# Antibody mutations against a flax lipid-transfer protein

The target is a non-specific lipid-transfer protein from Linum: MISQSATRSDAAVVGCNDVRSKAGPCLSYAEGKGDQNTVPPACCDGMRNISAEAKTVEDKKGVCNCLRQVFQMFKKGLVDSWLQQIPGRCGVDVPFKLSIDADCDRFDIETPLV

The starting antibody Fv, with heavy (HC) and light (LC) variable domains each numbered sequentially: VH: EVQLVESGGGLVQPGGSLRLSCAASGFTFSLADLDWVRQAPGKGLEWVADVFLNRDLTIYNQRFKGRFTLSVDRSKNTLYLQMNSLRAEDTAVYYCARLTVETHGLTYWGQGTLVTVSS VL: DIQMTQSPSSLSASVGDRVTITCKASQDIIFLLAWYQQKPGKAPKLLIYSASSLHTGVPSRFSGSGSGTDFTLTISSLQPEDFATYYCQQRIEGIATFGQGTKVEIK

Predicted starting complex, target first:
Amino acid sequence: MISQSATRSDAAVVGCNDVRSKAGPCLSYAEGKGDQNTVPPACCDGMRNISAEAKTVEDKKGVCNCLRQVFQMFKKGLVDSWLQQIPGRCGVDVPFKLSIDADCDRFDIETPLV
Amino acid sequence: EVQLVESGGGLVQPGGSLRLSCAASGFTFSLADLDWVRQAPGKGLEWVADVFLNRDLTIYNQRFKGRFTLSVDRSKNTLYLQMNSLRAEDTAVYYCARLTVETHGLTYWGQGTLVTVSS
Amino acid sequence: DIQMTQSPSSLSASVGDRVTITCKASQDIIFLLAWYQQKPGKAPKLLIYSASSLHTGVPSRFSGSGSGTDFTLTISSLQPEDFATYYCQQRIEGIATFGQGTKVEIK
């Protein structure tokens, strides 16, 4: 039996619409708007929630790929140096480099999400 | 309290020029993202242009083909819209609006200034 | 450019009615949609950002939903102050496009 669109998402803890929604408050900052030293609180909260939900390597790859799709839509508008600073400024441990050129197949396997 | 005050509207002949002003206060001007948005009488909203002042990056609605130009006076916290080669269809209320990072939307709007292009 | 198409262009409704306005984008804008309310002679007012987030001070009877290309603004119980024109707006790479507007009138 093949379920409609739901069968493939049943195995994933984190879906792309959820990831994009939680990371959405980061977008204007990632475009270089506002004060570089002040990441919007909602952006940090969203990244924290994504990190808490992405438990498996496949979850983390899924998050990476979802965010990379957004990066491709805004390729010329994003400021990569501001984007890369979000995890550090928010105090969130992200297992991949948050970058326009993120490599979703290369992870720091020594960095637990717990 | 964020304030945006537009001025400089008025009656102008077709082919003429006009410069609109948007005086800003209540926020750090040099870090702001500001738009001009217009509305012809009885019509909908139309985006005109955007400036990221932190980066001096401007983006224009291509529909106006370079007839409209943004400039700023940072000492007066004022954004300008220079409008040249005006046409009857440019008759509208012109709003200055501020995009905020938190919303990625136009959170603050001025009262608008009316431009009438008529013989 | 991304086109934004609203439906309906106008509607008549009574106080207490549930009102639904739709906005369709010509291409995927993920959730980057805002809704504005405008009363005659006034500047627009931001209602909803990021498709579903209520802006500060907006009554809870307003809600937004959707992602991708299809978006909805709902007023769960229309009040007298809600008779206005509503606009959706997208912004991708700094370029903004408004829908043509939906006028909500007293029946």
């Amino acid at each position: 039996m093949i379920s409609q669109s739901a069968t493939r998402s049943d195995a994933a803890v984190v879906g792309c619409n959820d990831v994009r929604s939680k990371a959405g408050p980061c977008l204007s900052y990632a475009e270089g708007k506002g004060d570089q030293n002040t990441v919007p609180p909602a952006c940090c909260d969203g990244m924290r929630n994504i990190s808490a939900e992405a438990k498996t390597v496949e979850d983390k790859k899924g998050v990476c790929n979802c965010l990379r799709q957004v990066f491709q839509m805004f390729k010329k508008g994003l400021v990569d140096s501001w984007l890369q600073q979000i995890p550090g400024r928010c105090g969130v441990d992200v297992p991949f480099k948050l970058s326009i050129d993120a490599d979703c197949d290369r992870f720091d396997i020594e960095t637990p999400l717990v | 309290e964020v304030q945006l005050v537009e001025s400089g509207g008025g009656l102008v002949q077709p082919g003429g020029s006009l410069r609109l002003s948007c005086a800003a206060s209540g926020f750090t001007f040099s870090l702001a993202d500001l738009d001009w948005v217009r509305q012809a009488p009885g019509k909908g909203l139309e985006w005109v242009a955007d400036v990221f002042l932190n980066r001096d990056l401007t983006i224009y609605n291509q529909r106006f083909k370079g007839r409209f130009t943004l400039s700023v006076d940072r000492s007066k916290n004022t954004l300008y819209l220079q409008m040249n080669s005006l046409r009857a269809e440019d008759t509208a209320v012109y709003y200055c609006a501020r995009l905020t990072v938190e919303t990625h939307g136009l959170t603050y709007w001025g009262q608008g200034t009316l431009v009438t292009v008529s013989s | 450019d991304i086109q934004m198409t609203q439906s309906p262009s106008s509607l008549s409704a009574s106080v207490g009615d549930r009102v639904t306005i739709t906005c369709k984008a010509s291409q995927d804008i993920i959730f980057l949609l805002a809704w504005y309310q405008q009363k005659p002679g006034k500047a627009p007012k931001l209602l909803i950002y990021s498709a579903s987030s209520l802006h500060t001070g907006v009554p809870s009877r307003f809600s937004g939903s959707g992602s991708g290309t299809d978006f909805t603004l709902t007023i769960s119980s229309l009040q007298p102050e809600d008779f206005a024109t509503y606009y959706c707006q997208q912004r991708i790479e700094g370029i903004a496009t408004f829908g043509q507007g939906t006028k909500v009138e007293i029946k």

Every structure here is computed, so read each effect on binding as a prediction rather than a measurement.

## The loops facing Arg20, Lys33 and Phe74

How would HC L99K + LC F31L change the interaction with the target?

It is predicted to weaken it, and the starting design remains the baseline. HC Leu99 only grazes target Ser28 and Lys33, while LC Phe31 rests against target Arg20 and Gly24. The variant cannot be placed reliably, so its contacts are unknown. A lysine near Lys33 may be repelled, or leucine may cover Arg20 less well than a flat ring does.

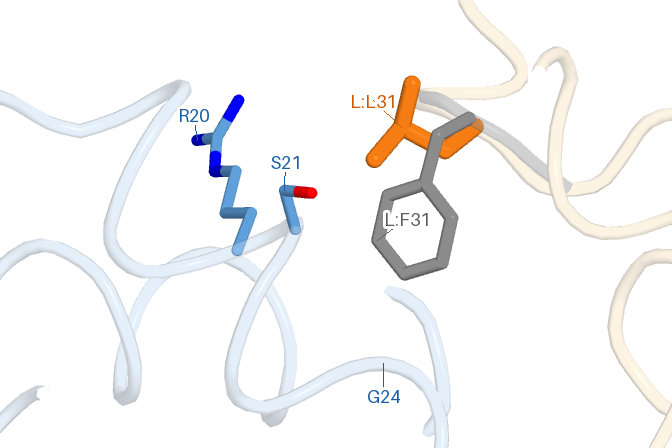
LC F31L, laid onto the earlier design's pose, near target Arg20, Ser21 and Gly24, with the old side chain gray, the new one orange and target residues blue. Only one of the repeated predictions is pictured each time, with dashes for its possible hydrogen bonds; some don't hold up in repeat predictions, and the text doesn't count them.

True or false: HC F52W + HC R55G makes the antibody a weaker binder.

True, according to the prediction, and the pair is dropped. In the baseline's CDR-H2, Phe52 leans on target Lys33, and Arg55 brushes target Glu31, Gly32 and Val79. No dependable pose emerges for the variant. Tryptophan could crowd the target's loop, while glycine removes a side chain and may loosen CDR-H2.

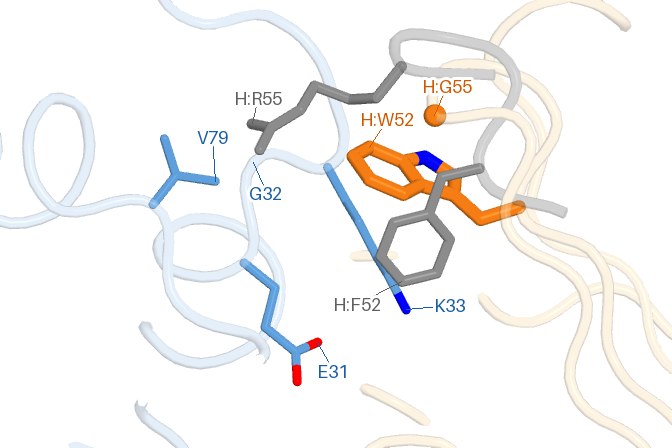
HC F52W + HC R55G beside target Glu31, Gly32, Lys33 and Val79.

Is LC F31W + LC E93R beneficial, detrimental or neutral?

Detrimental, by prediction, so the baseline stands. LC Glu93 lies against target Phe74 and Lys76 and hydrogen-bonds to the backbone from Lys75 to Gly77. The variant's placement is uncertain. Arginine would put a positive charge beside those lysines, and tryptophan at LC 31 would add bulk beside target Arg20; either could be responsible.

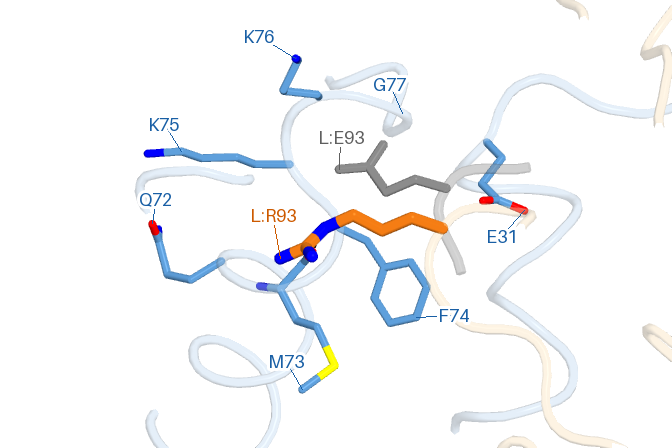
LC E93R near target Phe74, Lys75, Lys76 and Gly77.

Could LC L33A weaken the interaction?

Unlikely; it is predicted to strengthen it, and this variant becomes the baseline. Neither leucine nor alanine at this CDR-L1 position keeps steady contact with the target, so contacts do not explain the gain. A smaller side chain might let neighboring loop residues settle differently.

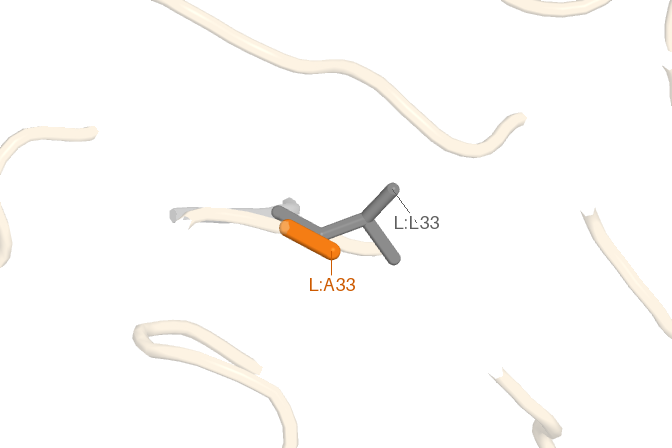
LC L33A, with no target residue close enough to be drawn.

What does HC F52N + LC E93A do to affinity?

It raises predicted affinity greatly, and both mutations join the baseline. HC Phe52 sits against target Gly32 and Lys33, whereas Asn52 hydrogen-bonds to the Gly32 backbone. Nearby HC Arg55 settles against target Gly32 and Val79 but loses its bond to the Glu31 backbone. LC Ala93 keeps the contact with target Phe74 while giving up glutamate's contact with Lys76 and its bonds to the Lys76 and Gly77 backbone.

A small amide plausibly suits the exposed backbone of a glycine, and alanine may spare the cost of burying a charge beside Phe74. This step cannot divide the credit between them.

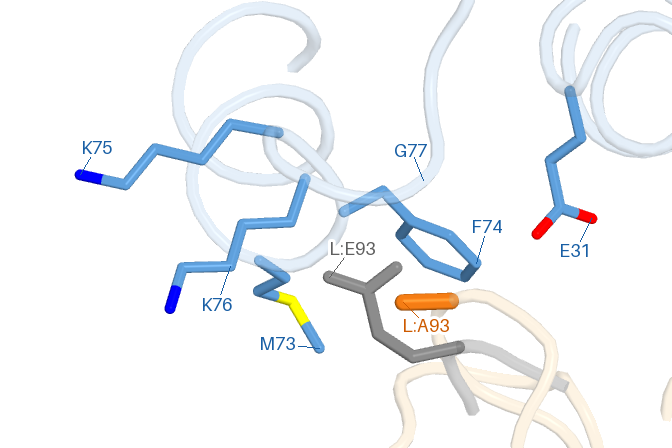
LC E93A near target Met73, Phe74, Lys76 and Gly77.

## The hydrophobic contacts and the Gly32 backbone

How would HC V101L + LC I30R alter binding?

It is expected to weaken it severely, and neither mutation is kept. HC Val101, in CDR-H3, nestles among target Ser28, Tyr29, Lys33 and Pro40. LC Ile30 touches target Arg20, Val70 and Met73. With no trustworthy pose for the variant, the reasons are inferred: leucine may overfill valine's niche, and arginine brings a positive charge to a largely nonpolar patch that already holds Arg20.

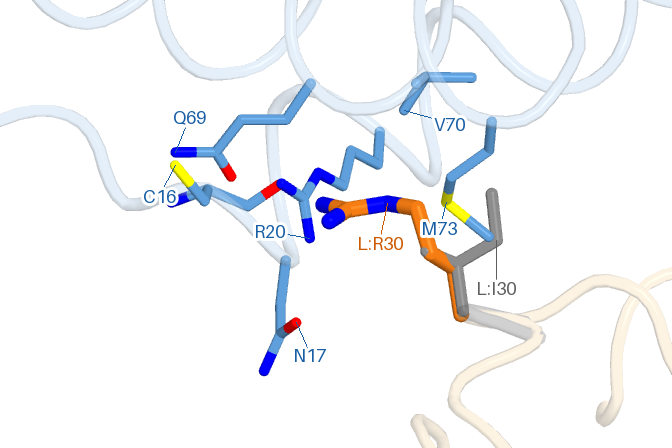
LC I30R, laid onto the earlier design's pose, near target Arg20, Val70 and Met73.

True or false: HC N52D + HC E102F weakens binding.

True, and the predicted loss is large, so the baseline is unchanged. HC Asn52 bonds to the target's Gly32 backbone, while HC Glu102 has no lasting target contact. The variant finds no reliable position. Aspartate matches asparagine in size but cannot donate a hydrogen bond, and it brings negative charge near target Glu31. Phenylalanine at HC 102 could also disturb CDR-H3.

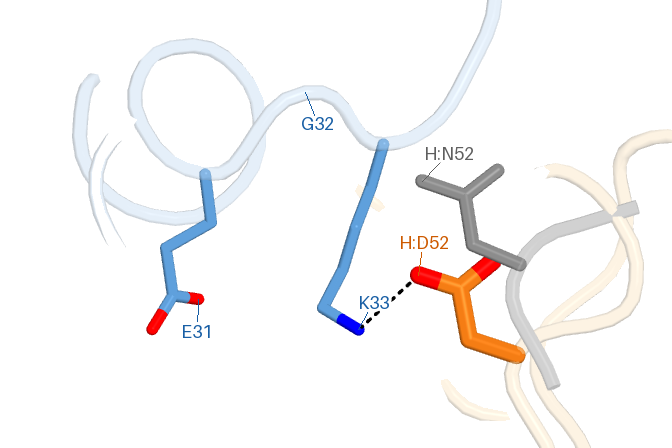
HC N52D beside target Glu31, Gly32 and Lys33.

Which label fits HC N52F + HC E102D: beneficial, detrimental or neutral?

Strongly detrimental in the prediction; this pair is also set aside, and its pose is unresolved. Restoring phenylalanine at HC 52 removes the side chain that bonds to target Gly32, while aspartate shortens HC 102 and keeps its charge. The result fits a preference for Asn52, but both substitutions of that asparagine come with a change to Glu102, which may matter indirectly.

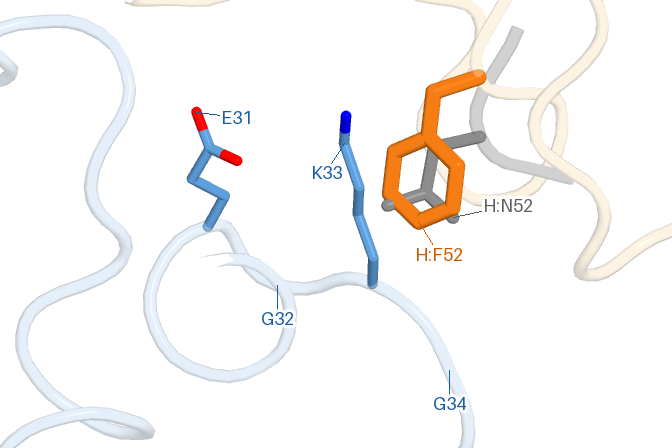
HC N52F beside target Glu31, Gly32, Lys33 and Gly34.

Could LC I30S + LC I92L weaken the interaction?

Unlikely; predicted binding stays about the same, and the baseline is retained. LC Ser30 only skims target Arg20 and Met73, and loses isoleucine's contact with Val70. LC Leu92 touches target Phe74 just as Ile92 does. Elsewhere, LC Asp28 gains a contact with Met73 and LC Ala93 loses its own with Phe74. These shifts may offset each other, and they suggest that LC 30 need not be large or hydrophobic.

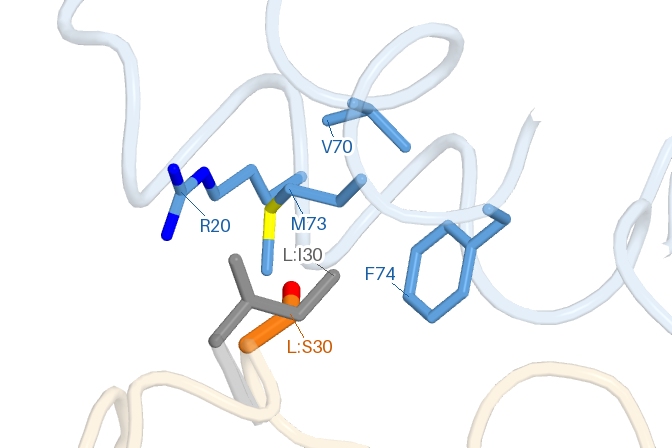
LC I30S near target Arg20, Val70, Met73 and Phe74.

## Around Ser28 and Glu31

What happens to affinity with HC H104Y + LC I30M?

Predicted affinity rises, making this the new baseline. HC His104 hydrogen-bonds to target Ser28. The longer Tyr104 instead lies along Ser28, Glu31 and Lys33 and bonds to Glu31. HC Leu99 also gains contact with Lys33, and the HC Val101 backbone bonds to Ser28. LC Met30 meets the same target residues as isoleucine: Arg20, Val70 and Met73. The new contacts cluster around the tyrosine, but flexible methionine may fit its patch better too.

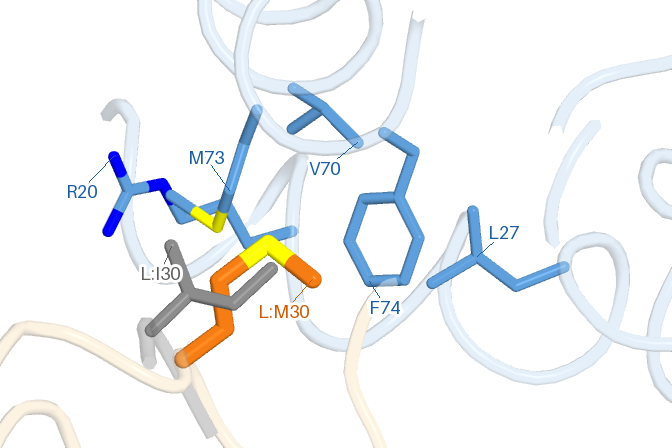
LC I30M near target Arg20, Val70, Met73 and Phe74.

How would HC Y104S + LC G94S affect the interaction?

It is predicted to strengthen it, and both serines are carried forward. HC Ser104 gives up tyrosine's contacts with target Glu31 and Lys33 and hydrogen-bonds to Ser28. LC Ser94 preserves glycine's backbone bond to Glu31 and adds a bond to Lys33.

Around them, HC Leu31 reaches target Gly34, HC Asn54 bonds to the Gly32 backbone, and HC Arg55 regains the Glu31 backbone. Lost are the HC Asp50 salt bridge and HC Leu99 contact with Lys33, and the HC Val101 backbone bond to Ser28. Small hydroxyl side chains may let the target's loop sit closer to CDR-H2, though neither serine is tested alone.

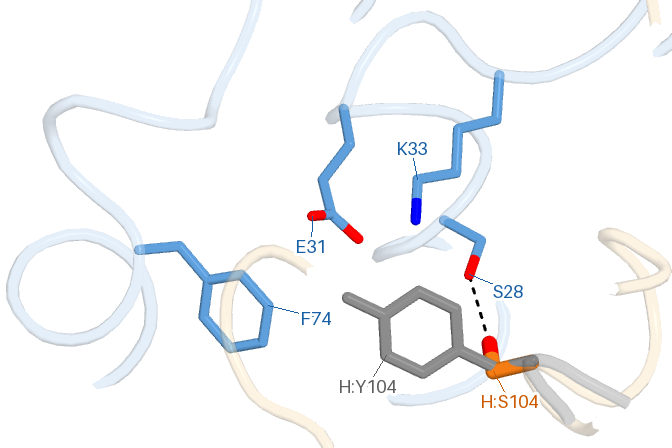
HC Y104S near target Ser28, Glu31, Lys33 and Phe74.

True or false: HC S104V + LC I92V gives a weaker binder.

True, as modeled, so the baseline holds. HC Val104 has no hydroxyl to bond with target Ser28 and hardly reaches it. LC Val92 keeps target Phe74 but loses the Met73 contact that Ile92 makes in this baseline. The HC Leu99 contact and Val101 backbone bond return, while the contacts just gained by HC Leu31, Asn54 and Arg55 disappear. Histidine, tyrosine and serine at HC 104 each hydrogen-bond to the target, which suggests a polar group is useful there, although shortening LC 92 could also explain the loss.

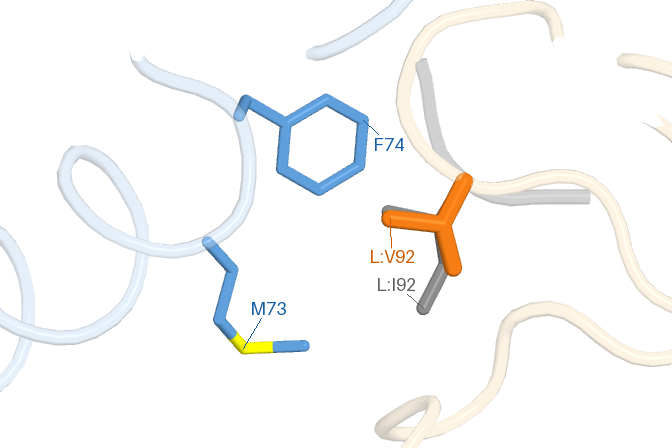
LC I92V beside target Met73 and Phe74.

## The target loop around Lys33

Would you call HC N54D + HC R55V beneficial, detrimental or neutral?

Highly detrimental, the prediction says, and it is not adopted. HC Asn54 bonds to the backbone of target Gly32 and Gly34. HC Arg55 bonds to the Glu31 backbone and lies against Gly32 and Val79. The variant has no credible pose. Both mutations remove side-chain hydrogen-bond donors, and together they make CDR-H2 more negative near target Glu31 and Asp35, a likely mismatch.

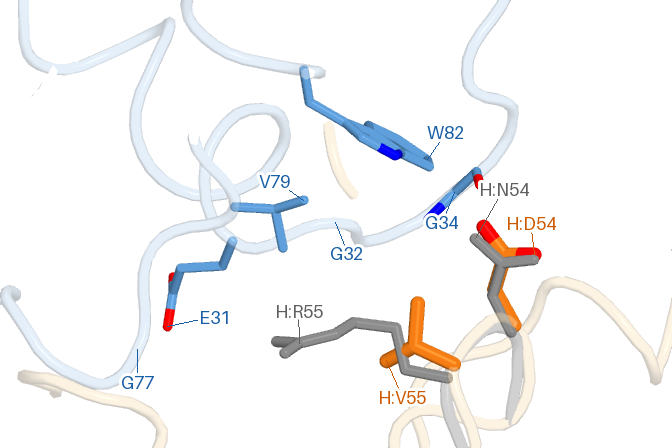
HC N54D + HC R55V, laid onto the earlier design's pose, near target Glu31, Gly32, Gly34 and Val79.

Could HC V101A + LC A93Y weaken the interaction?

Yes, it is predicted to weaken it sharply, leaving the baseline in place. The variant's position is again uncertain. Alanine at HC 101 may underfill the niche formed by target Ser28, Tyr29, Lys33 and Pro40, while tyrosine at LC 93 may be too bulky where alanine meets target Phe74. Both a larger and a smaller replacement for Val101 fare badly, but each has a partner mutation that could be the cause.

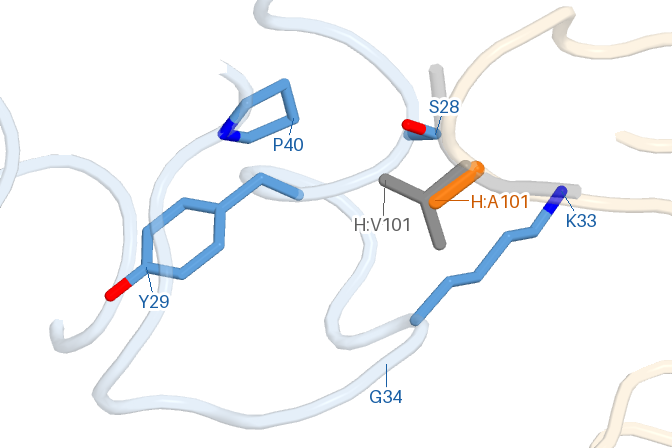
HC V101A among target Ser28, Tyr29, Lys33 and Pro40.

What does HC D33Q do to affinity?

It reduces predicted affinity, and aspartate stays. HC Asp33, in CDR-H1, forms a salt bridge with target Lys33. Neutral glutamine still touches the lysine but cannot pair with its charge. HC Leu31 also loses target Gly34, and the bonds from HC Asn54 to Gly32 and HC Arg55 to Glu31 vanish, while LC Met30 gains target Phe74. Because this mutation stands alone, the loss traces to HC 33, whose salt bridge probably helps hold the surrounding loop contacts in place.

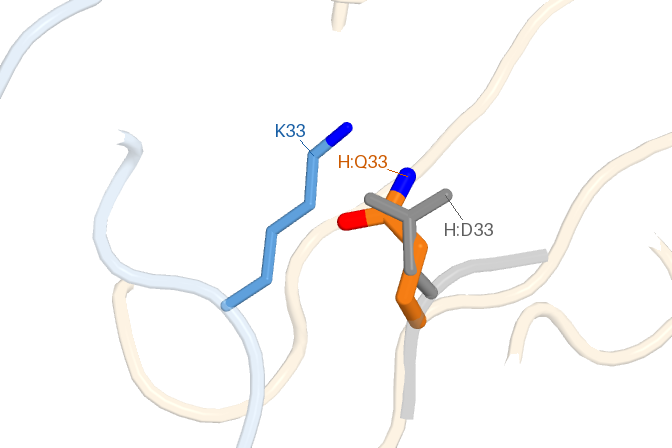
HC D33Q beside target Lys33.

## The overall best design

The best design carries HC F52N + H104S and LC I30M + L33A + E93A + G94S. It is predicted to bind far better than the start, and its interface is modeled with confidence.

Its sequence is: VH: EVQLVESGGGLVQPGGSLRLSCAASGFTFSLADLDWVRQAPGKGLEWVADVNLNRDLTIYNQRFKGRFTLSVDRSKNTLYLQMNSLRAEDTAVYYCARLTVETSGLTYWGQGTLVTVSS VL: DIQMTQSPSSLSASVGDRVTITCKASQDIMFLAAWYQQKPGKAPKLLIYSASSLHTGVPSRFSGSGSGTDFTLTISSLQPEDFATYYCQQRIASIATFGQGTKVEIK

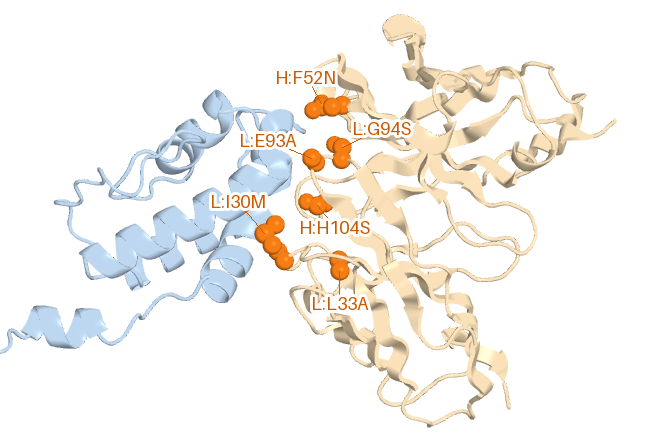
The final complex, with the target pale blue, the antibody pale orange and side chains that differ from the start as orange spheres.

## What this target wants

The predictions favor polar partners for the target stretch from Glu31 to Gly34. Its Lys33 suits an acidic residue at HC 33, the contact most directly tested, and accepts a hydrogen bond from LC Ser94. Its exposed backbone is served by HC Asn52, Asn54 and Arg55. Nearby, valine at HC 101 fits between target Tyr29 and Pro40, and a small polar residue at HC 104 meets target Ser28.

On the light-chain side, the favored design covers the patch of target Leu27, Val70, Met73 and Phe74 with nonpolar LC Met30, Leu32, Ile92 and Ala93, though position 30 appears tolerant. Target Arg20 pairs with LC Asp28 and lies against LC Phe31. Alanine is also favored at LC 33, for reasons the contacts leave open.

The predictions argue against neutralizing HC Asp33. More tentatively, since the evidence comes from paired mutations, they disfavor removing the donors of CDR-H2, resizing HC Val101, adding bulk at LC 93, and placing new positive charges beside target Arg20, Lys33 or Lys76.